# A minibinder against a cupin type-2 domain-containing protein

The target is a cupin type-2 domain-containing protein.

Target sequence: MVSLQSLDDLEGEPHAELFPGEEPQTIRLSLDEGEEIAPHQHPDRQIVFHQLSGAVDVTLGEETYELSPGDVARFDGDQYVSPKARSDSEALLVLAPREE

Starting binder sequence: GRKTLDEVARIARESDGVTAYLRDLDKVLGRPERLESNLYFILGDYAPEAPADAESLEAVAKKVSDSLAPEVREVIPLEIVEEFVKRVYEIANQ

Predicted complex (target, then binder):
Amino acid sequence: MVSLQSLDDLEGEPHAELFPGEEPQTIRLSLDEGEEIAPHQHPDRQIVFHQLSGAVDVTLGEETYELSPGDVARFDGDQYVSPKARSDSEALLVLAPREE
Amino acid sequence: GRKTLDEVARIARESDGVTAYLRDLDKVLGRPERLESNLYFILGDYAPEAPADAESLEAVAKKVSDSLAPEVREVIPLEIVEEFVKRVYEIANQ
Repeated sequence: MVSLQSLDDLEGEPHAELFPGEEPQTIRLSLDEGEEIAPHQHPDRQIVFHQLSGAVDVTLGEETYELSPGDVARFDGDQYVSPKARSDSEALLVLAPREE
Repeated sequence: GRKTLDEVARIARESDGVTAYLRDLDKVLGRPERLESNLYFILGDYAPEAPADAESLEAVAKKVSDSLAPEVREVIPLEIVEEFVKRVYEIANQ
């Protein structure tokens, strides 16, 4: 059995969950230009951040990384993450358990 | 049955209290962001269906609060996070 979801059919901003209650947690992140998510961490997760449209600056602790469409970043969630949109943007986030 | 976090968020938006506080805080800080949505996202990380269990509201609230950066905790202190988590559990269990 497959769970299938089109990103354009989701409702919710900035976060929209694709498959509620299912692992790995899968989120569409939609930010208007200038919006940001307050710094926070997911200590038991690793995050795959796939930039789909627009540009986002992702701050991880003290370092900032610009993501453009097509960029994929993977990072451990035990650091404070804060994405800030340079332009209207969408990204797909997958939060998976951390490997030991 | 239990309500999903999306259903809880929808119902909470029709309510007052902590939800209104978080939305007003966004305006006061001048940031075009949604603090409440971030709290739901973090809560979903610890409790994939909110709430999955009401055994320890305090423990869940502390985990959510500890997930926030220190500067964010200065404006969203633990007691506000506790009230948020309580509200989510109340709605989910109605």

Nothing here has been measured: all structures and all effects on binding are computed predictions.

## Loops at the edges of the site

The first variant, Ser37Ala/Pro48Gln, is predicted to be helpful. Binder residue 37, in helix 3, rests against target Pro14 before and after, while loop residue 48 has no lasting contact in either form. Alanine may suit the nonpolar proline ring better than a hydroxyl does, but neither edit can be credited alone. This variant becomes the current lead.

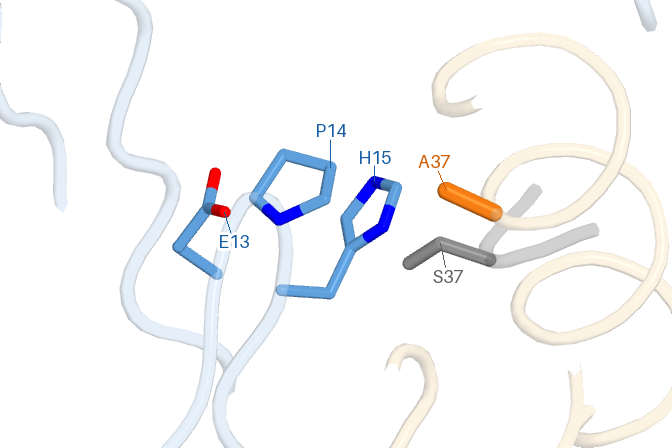
Ser37Ala beside target Glu13, Pro14 and His15, with the old side chain gray, the new one orange and target residues blue. The close-ups each come from a single predicted structure, whose polar contacts are dashed; the text goes by what most predictions agree on, which may be fewer bonds.

With Leu5Asn/Ala69Gln, predicted binding is greatly reduced, and no reliable bound arrangement emerges. In the current lead, the binder's loop residue Ala69 touches target Pro39 and Tyr80 and shares a main-chain hydrogen bond with Pro39. Glutamine may be too large for so close an approach. Binder Leu5 has no persistent target contact, though replacing it could unsettle helix 1. Neither edit is kept.

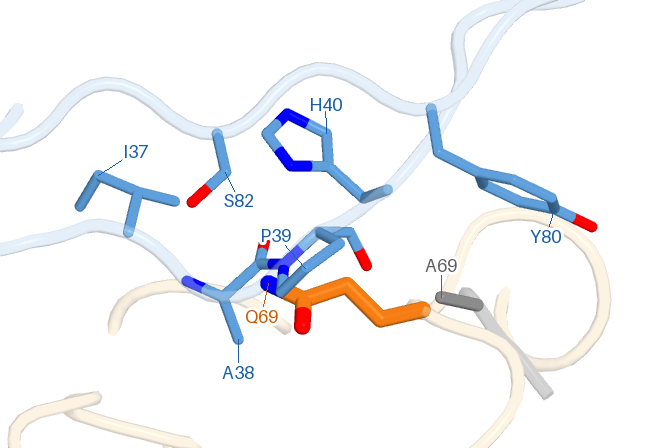
Ala69Gln, superimposed on the earlier design's pose, near target Pro39, His40 and Tyr80.

Pro70Ile leaves predicted binding essentially unchanged. The proline, in binder helix 5, lies against target Tyr80, whereas isoleucine finds no regular partner. That contact appears to be dispensable, and the current lead stays as it is.

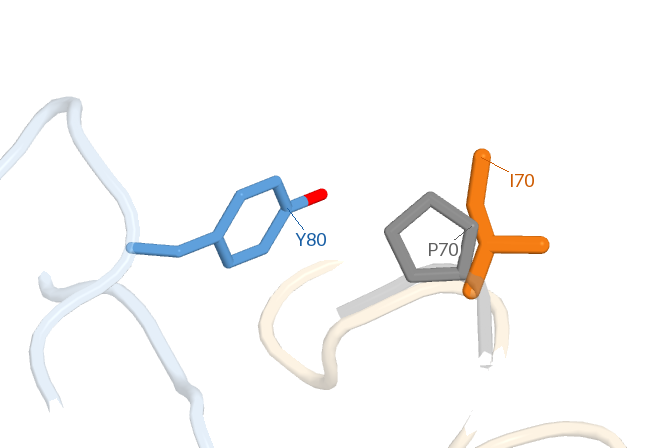
Pro70Ile and target Tyr80.

Ser67Ile/Val72Ile is computed to be strongly unfavorable, and the binder can no longer be placed with confidence. Binder Ser67, in helix 4, normally pairs its backbone with that of target Gln41, while Val72 in helix 5 grazes target Ala38 and Pro39. Extra bulk at either position could push the binder off this target loop. Both edits are dropped.

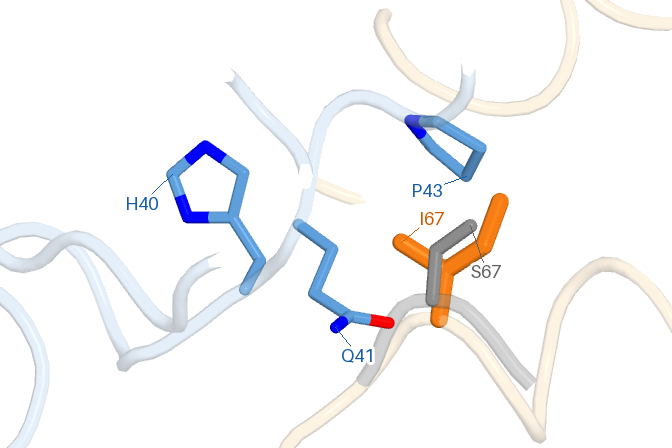
Ser67Ile near target His40, Gln41 and Pro43.

Asp6Glu/Glu71Asp is predicted to be harmless, with no clear gain. Binder Asp6 only brushes target Glu13, as binder Glu71 does target Pro39, and neither replacement holds a contact. The edits preserve charge at positions that are marginal in this design, which may explain the indifference. They are not retained.

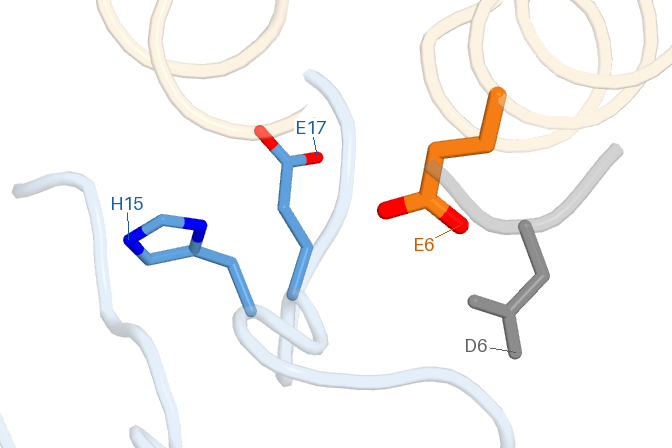
Asp6Glu near target His15 and Glu17, with the old binder superimposed on the new pose.

## The acidic loop and the neighboring strands

Predicted affinity stays about the same with Ser15Asp/Arg31Gly. Binder position 15, in helix 1, engages the target in neither form. Glycine removes the salt bridge between the binder's loop residue Arg31 and target Glu36, which suggests that this ion pair adds little, as is common where water competes for the charges. The current lead is unchanged.

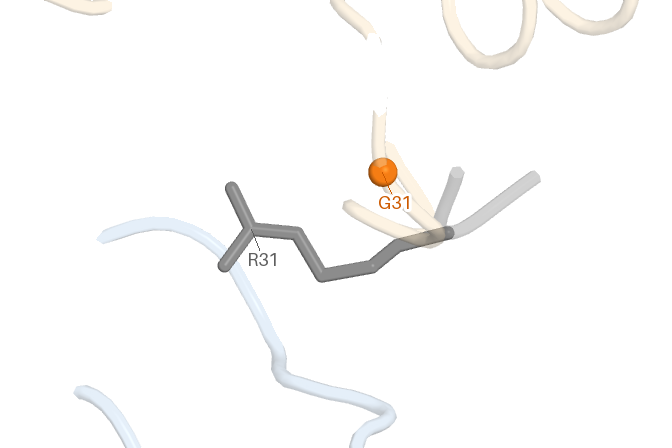
Arg31Gly, with the old binder overlaid on the new pose and no target residue near enough to draw.

Glu33Lys/Asn38Ala improves predicted binding. Binder Glu33 has no stable partner, but Lys33 lies along target Glu36, forms a salt bridge with it, and pairs its backbone with that of target Ala38. A positive charge plausibly suits this acidic loop.

In binder helix 3, the alanine gives up asparagine's hydrogen bonds to target His40 and the target Ala38 backbone, and simply touches target Ala38. Binder Arg34 gains contact with target Glu36, and binder Phe41 exchanges target His42 and Leu95 for Leu29 and Ile37. The benefit may come from either edit or from this resettling. Both edits enter the current lead.

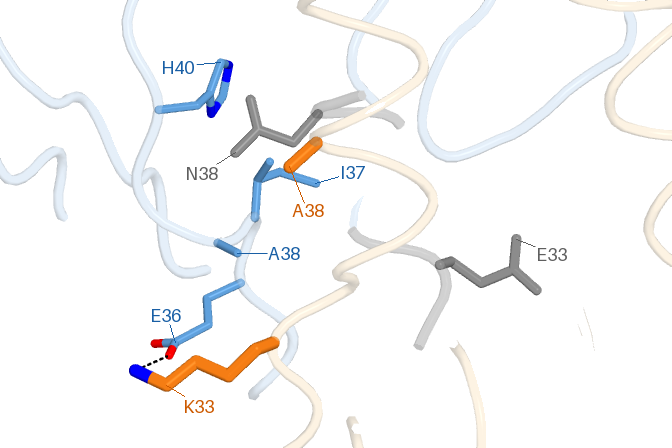
Glu33Lys/Asn38Ala with target Glu36, Ile37, Ala38 and His40, the old binder overlaid on the new pose.

Predicted affinity increases with Gly44Phe. Glycine in binder helix 3 scarcely reaches target Gln25, whereas the phenyl ring spreads over the target's strand residues His15, Glu17, Gln25 and Ile27. It probably fills vacant space, and replacing glycine may also steady the helix. Elsewhere, the binder's Asp6 backbone gains a hydrogen bond to target Glu17, binder Arg13 bonds to the target Glu13 backbone, and binder Tyr40 meets target His15. The edit is carried forward.

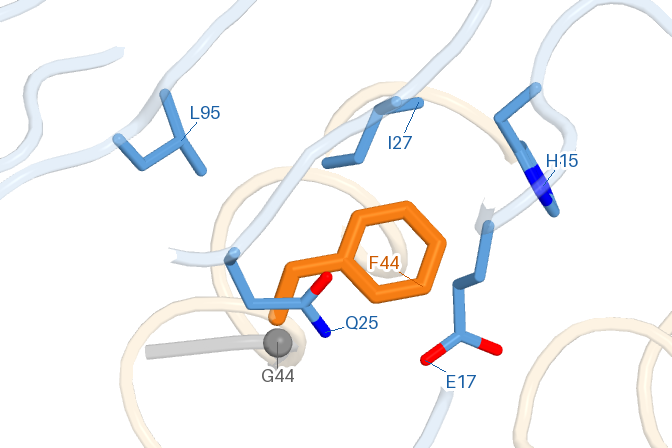
Gly44Phe among target His15, Glu17, Gln25, Ile27 and Leu95.

Ile11Glu/Arg31Gly is computed to be favorable. Binder Arg31 now sits near target Lys84, so glycine may relieve a repulsion between like charges. That would fit its earlier neutral showing, when the arginine had an acidic partner. Binder position 11, in helix 1, has no sustained contact either way, but an indirect contribution cannot be excluded. Both edits join the current lead.

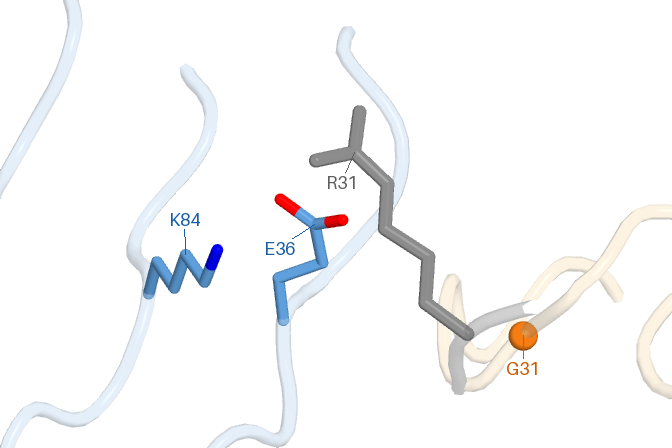
Arg31Gly with target Glu36 and Lys84.

## Helix 1 and the face of helix 3

Asp6Lys/Ala9Gly is expected to hurt considerably. Binder Asp6 now lies along target His15, Ala16 and Glu17, hydrogen bonding to His15 and Glu17. Lysine loses all of this, although its charge might seem a better match for the glutamate. Gly9 gives up a faint contact with target His15 and may loosen helix 1. The variant is set aside.

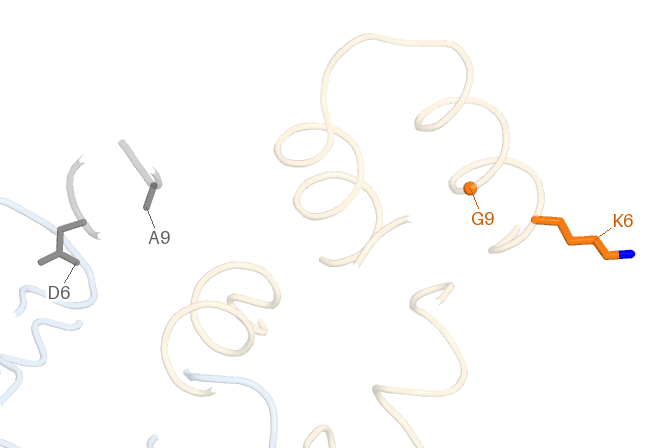
Asp6Lys/Ala9Gly, with the old binder superimposed on the new pose and no target residue within drawing range.

Predicted affinity decreases sharply with Lys33Arg/Phe44Met. Arginine keeps the salt bridge to target Glu36 but loses lysine's close fit and the backbone bond to target Ala38. Methionine still covers target His15, Glu17 and Ile27, with a backbone hydrogen bond replacing the packing against Gln25. Among other losses, binder Arg34 leaves target Pro14 and binder Phe41 leaves target His40. Preserving charge and hydrophobicity seems insufficient when shape changes, and neither edit is adopted.

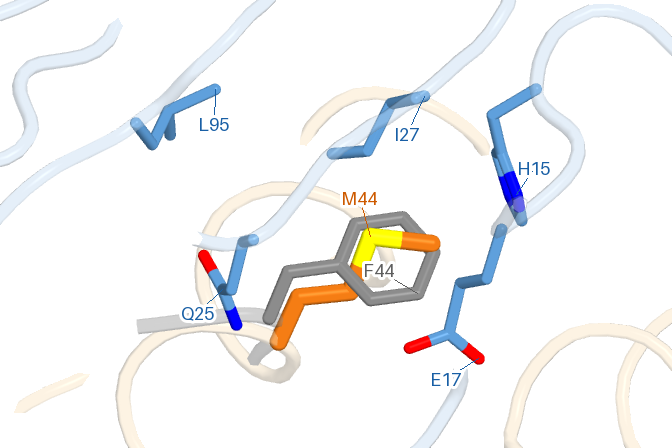
Phe44Met with target His15, Glu17, Gln25 and Ile27.

Phe44Asn/Asp45Tyr is predicted to be very harmful. Asparagine hydrogen bonds to target Glu17 but abandons the rest of the surface that the ring covers. Tyrosine leans against target Arg45, without the aspartate's salt bridge to that residue or its hydrogen bond to target His42. Either loss in helix 3 could account for the result, and the current lead stands.

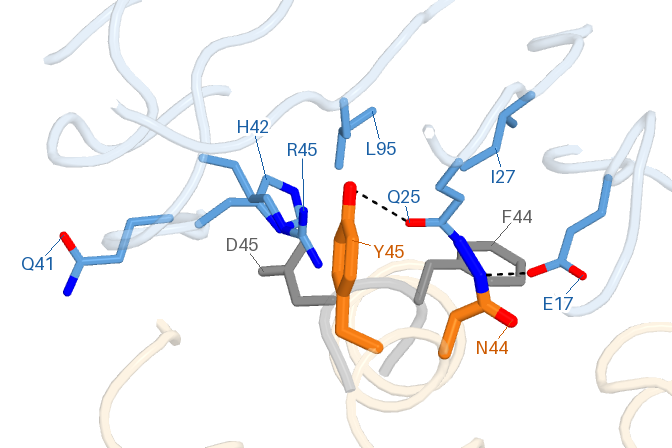
Phe44Asn/Asp45Tyr near target Glu17, Ile27, His42 and Arg45.

For Arg34Glu/Ala37Asp, predicted binding is much reduced. The binder's loop residue Arg34 contacts target Pro14, Glu36 and Ile37 and forms a salt bridge with Glu35. Glutamate gains a backbone bond to target Ala38 but brings negative charge close to Glu36. Binder Asp37 sets another carboxylate against the target's nonpolar Pro14 and Ile37. Repulsion and the cost of shedding water may outweigh the new contacts, including a salt bridge from binder Lys33 to target Glu35. The pair is discarded.

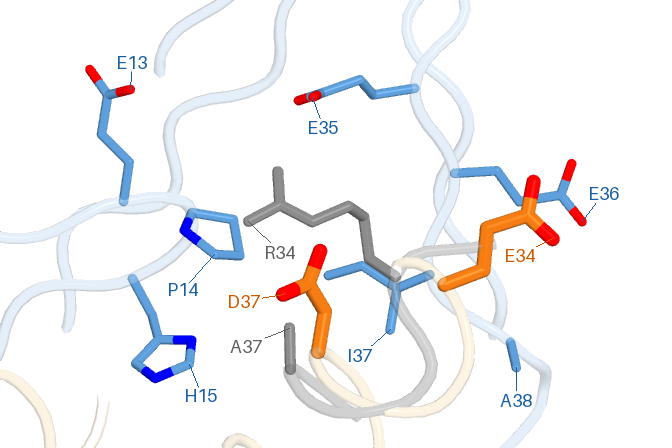
Arg34Glu/Ala37Asp beside target Pro14, Glu35, Glu36 and Ile37.

Tyr40Arg/Ile42Tyr is computed to be highly unfavorable and yields no dependable model of the complex. In helix 3 of the current lead, Tyr40 rests against target His15, and Ile42 against target His40. Arginine may replace the ring poorly, or tyrosine may crowd position 42, but both ideas are conjecture. The edits are not kept.

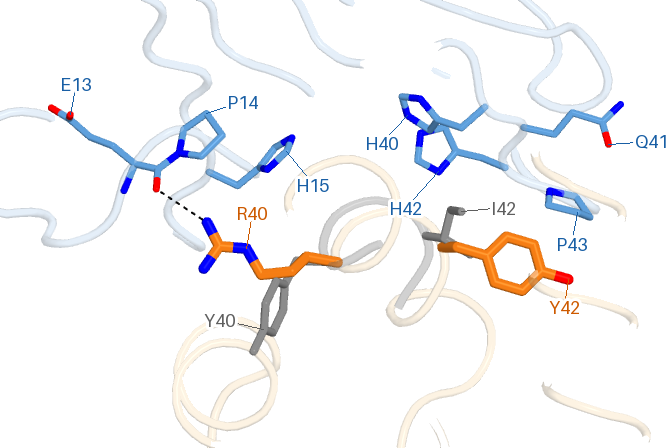
Tyr40Arg/Ile42Tyr with target His15, His40 and their neighbors.

Lys33Tyr/Tyr40Lys markedly reduces predicted binding. Binder Tyr33 touches target Glu36, Ala38 and Pro39 but lacks the lysine's salt bridge and backbone bond. Binder Lys40 loses hold of target His15, and binder Asp6 loses hydrogen bonds to target Glu17. The added aromatic contact apparently cannot repay these losses, and the current lead remains.

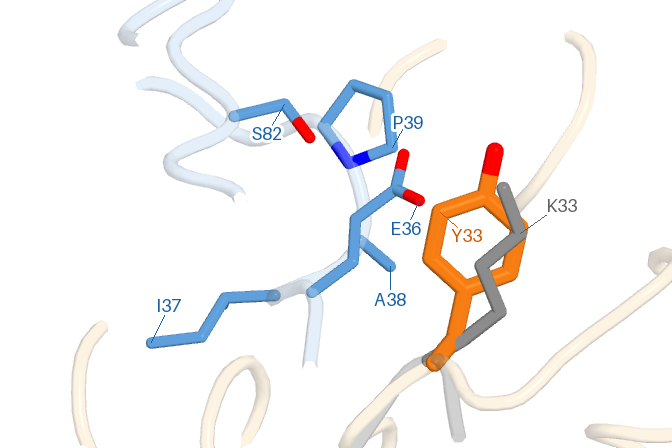
Lys33Tyr near target Glu36, Ala38 and Pro39.

## Along the target from Glu35 to Arg45

Asp45Ala/Gln48Glu is expected to hurt substantially. Alanine still touches target His42 and keeps a backbone bond to target Arg45, but the side-chain hydrogen bond and salt bridge disappear. Binder Gln48 by now bonds to the target Gly21 backbone and lies against Glu23. Glutamate does neither, perhaps because that acidic loop repels it. Neither edit goes forward.

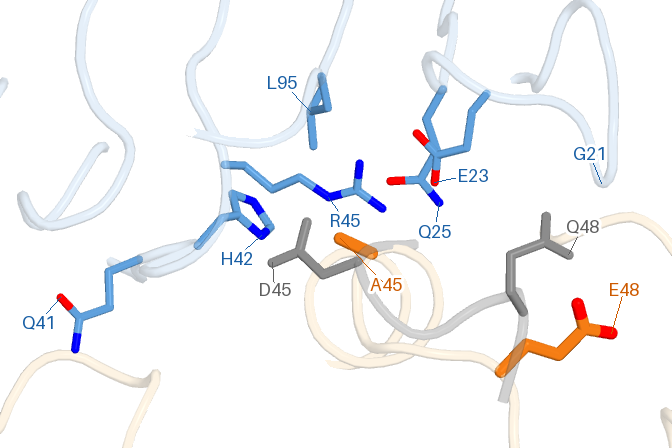
Asp45Ala/Gln48Glu with target Gly21, Glu23, His42 and Arg45.

Val72Ile alone causes a large decrease in predicted affinity. Both side chains sit against target Ala38 and Pro39, so the contacts do not explain the result. There may be no room for an additional carbon, and this edit could have sufficed to impair Ser67Ile/Val72Ile. Valine stays.

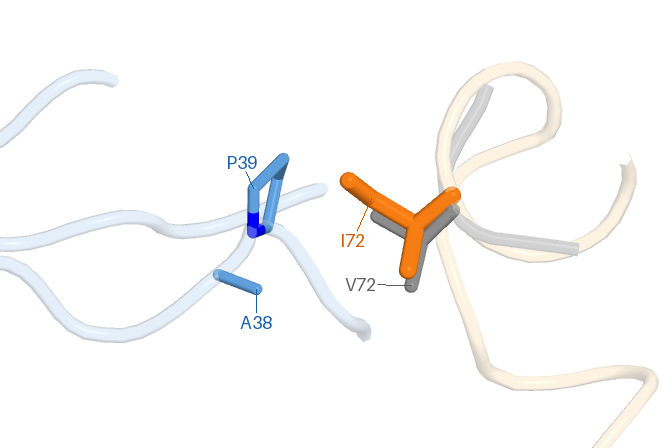
Val72Ile beside target Ala38 and Pro39.

Arg34Val is predicted to be severely harmful. The short, branched side chain only skims target Glu36, Ile37 and Ala38, losing the contact with Pro14 and the salt bridge to Glu35. Neighboring binder Lys33 also loses its salt bridge and backbone bond, which suggests that arginine helps position this whole binder loop. It is retained.

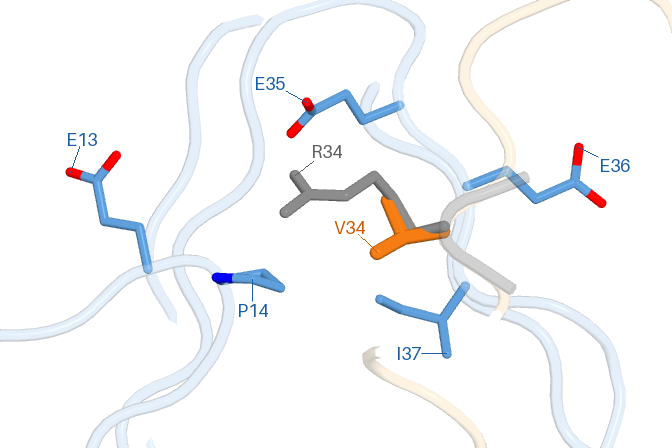
Arg34Val among target Pro14, Glu35, Glu36 and Ile37.

With Asp45Ser, predicted binding is greatly reduced. Serine preserves the hydrogen bond to target His42 and the backbone bond to target Arg45, but cannot form the salt bridge. This points to a need for negative charge, consistent with the tyrosine and alanine variants, although binder Asp6, Phe44 and Gln48 also lose contacts. The edit is not adopted.

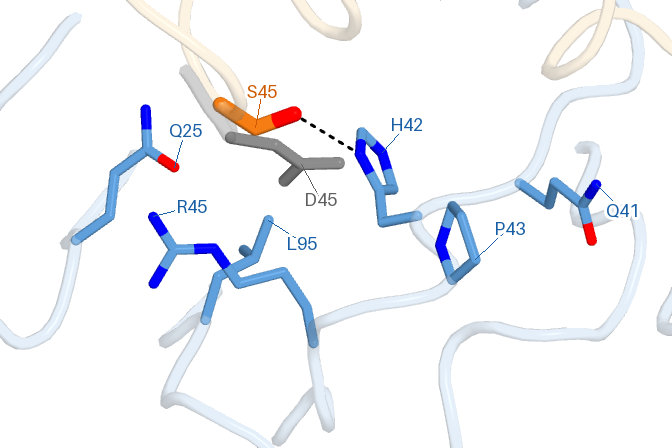
Asp45Ser near target His42 and Arg45.

## The complete interface

The best design carries Ile11Glu/Arg31Gly/Glu33Lys/Ser37Ala/Asn38Ala/Gly44Phe/Pro48Gln. Its predicted binding is much improved over the start, and its interface is modelled with confidence.

Final binder sequence: GRKTLDEVAREARESDGVTAYLRDLDKVLGGPKRLEAALYFILFDYAQEAPADAESLEAVAKKVSDSLAPEVREVIPLEIVEEFVKRVYEIANQ

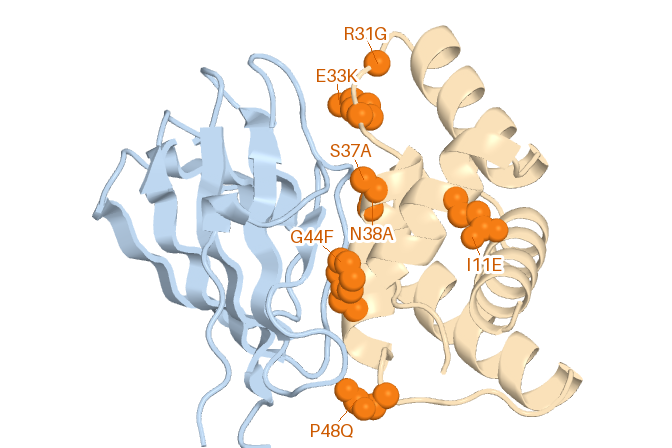
The whole final complex, with the target pale blue, the binder pale orange and side chains that differ from the start as orange spheres.

The predictions favor a binder whose helix 3 presents aromatic and nonpolar side chains to the target. Phe44, over target His15, Glu17, Gln25 and Ile27, is the one gain traced to a single edit. Binder Tyr40, Phe41 and Ile42 extend that face, with small alanines at 37 and 38, though their separate contributions are unresolved.

Charge pairs flank this face. The predictions favor aspartate at binder position 45, opposite target Arg45, and long basic side chains, Lys33 and Arg34, opposite target Glu36 and Glu35. At the margins, they support keeping the hydrogen bonds of binder Asp6 and Gln48 and the compact Ser67, Ala69 and Val72, while Arg31 and Pro70 appear replaceable.

The changes they most clearly disfavor are neutralizing binder Asp45, replacing Arg34 with a short nonpolar residue, and enlarging Val72. Paired edits also caution against acids facing the target's acidic loops and against losing the rings at binder positions 40 and 44. Even a chemically conservative edit can be costly to predicted binding on this surface.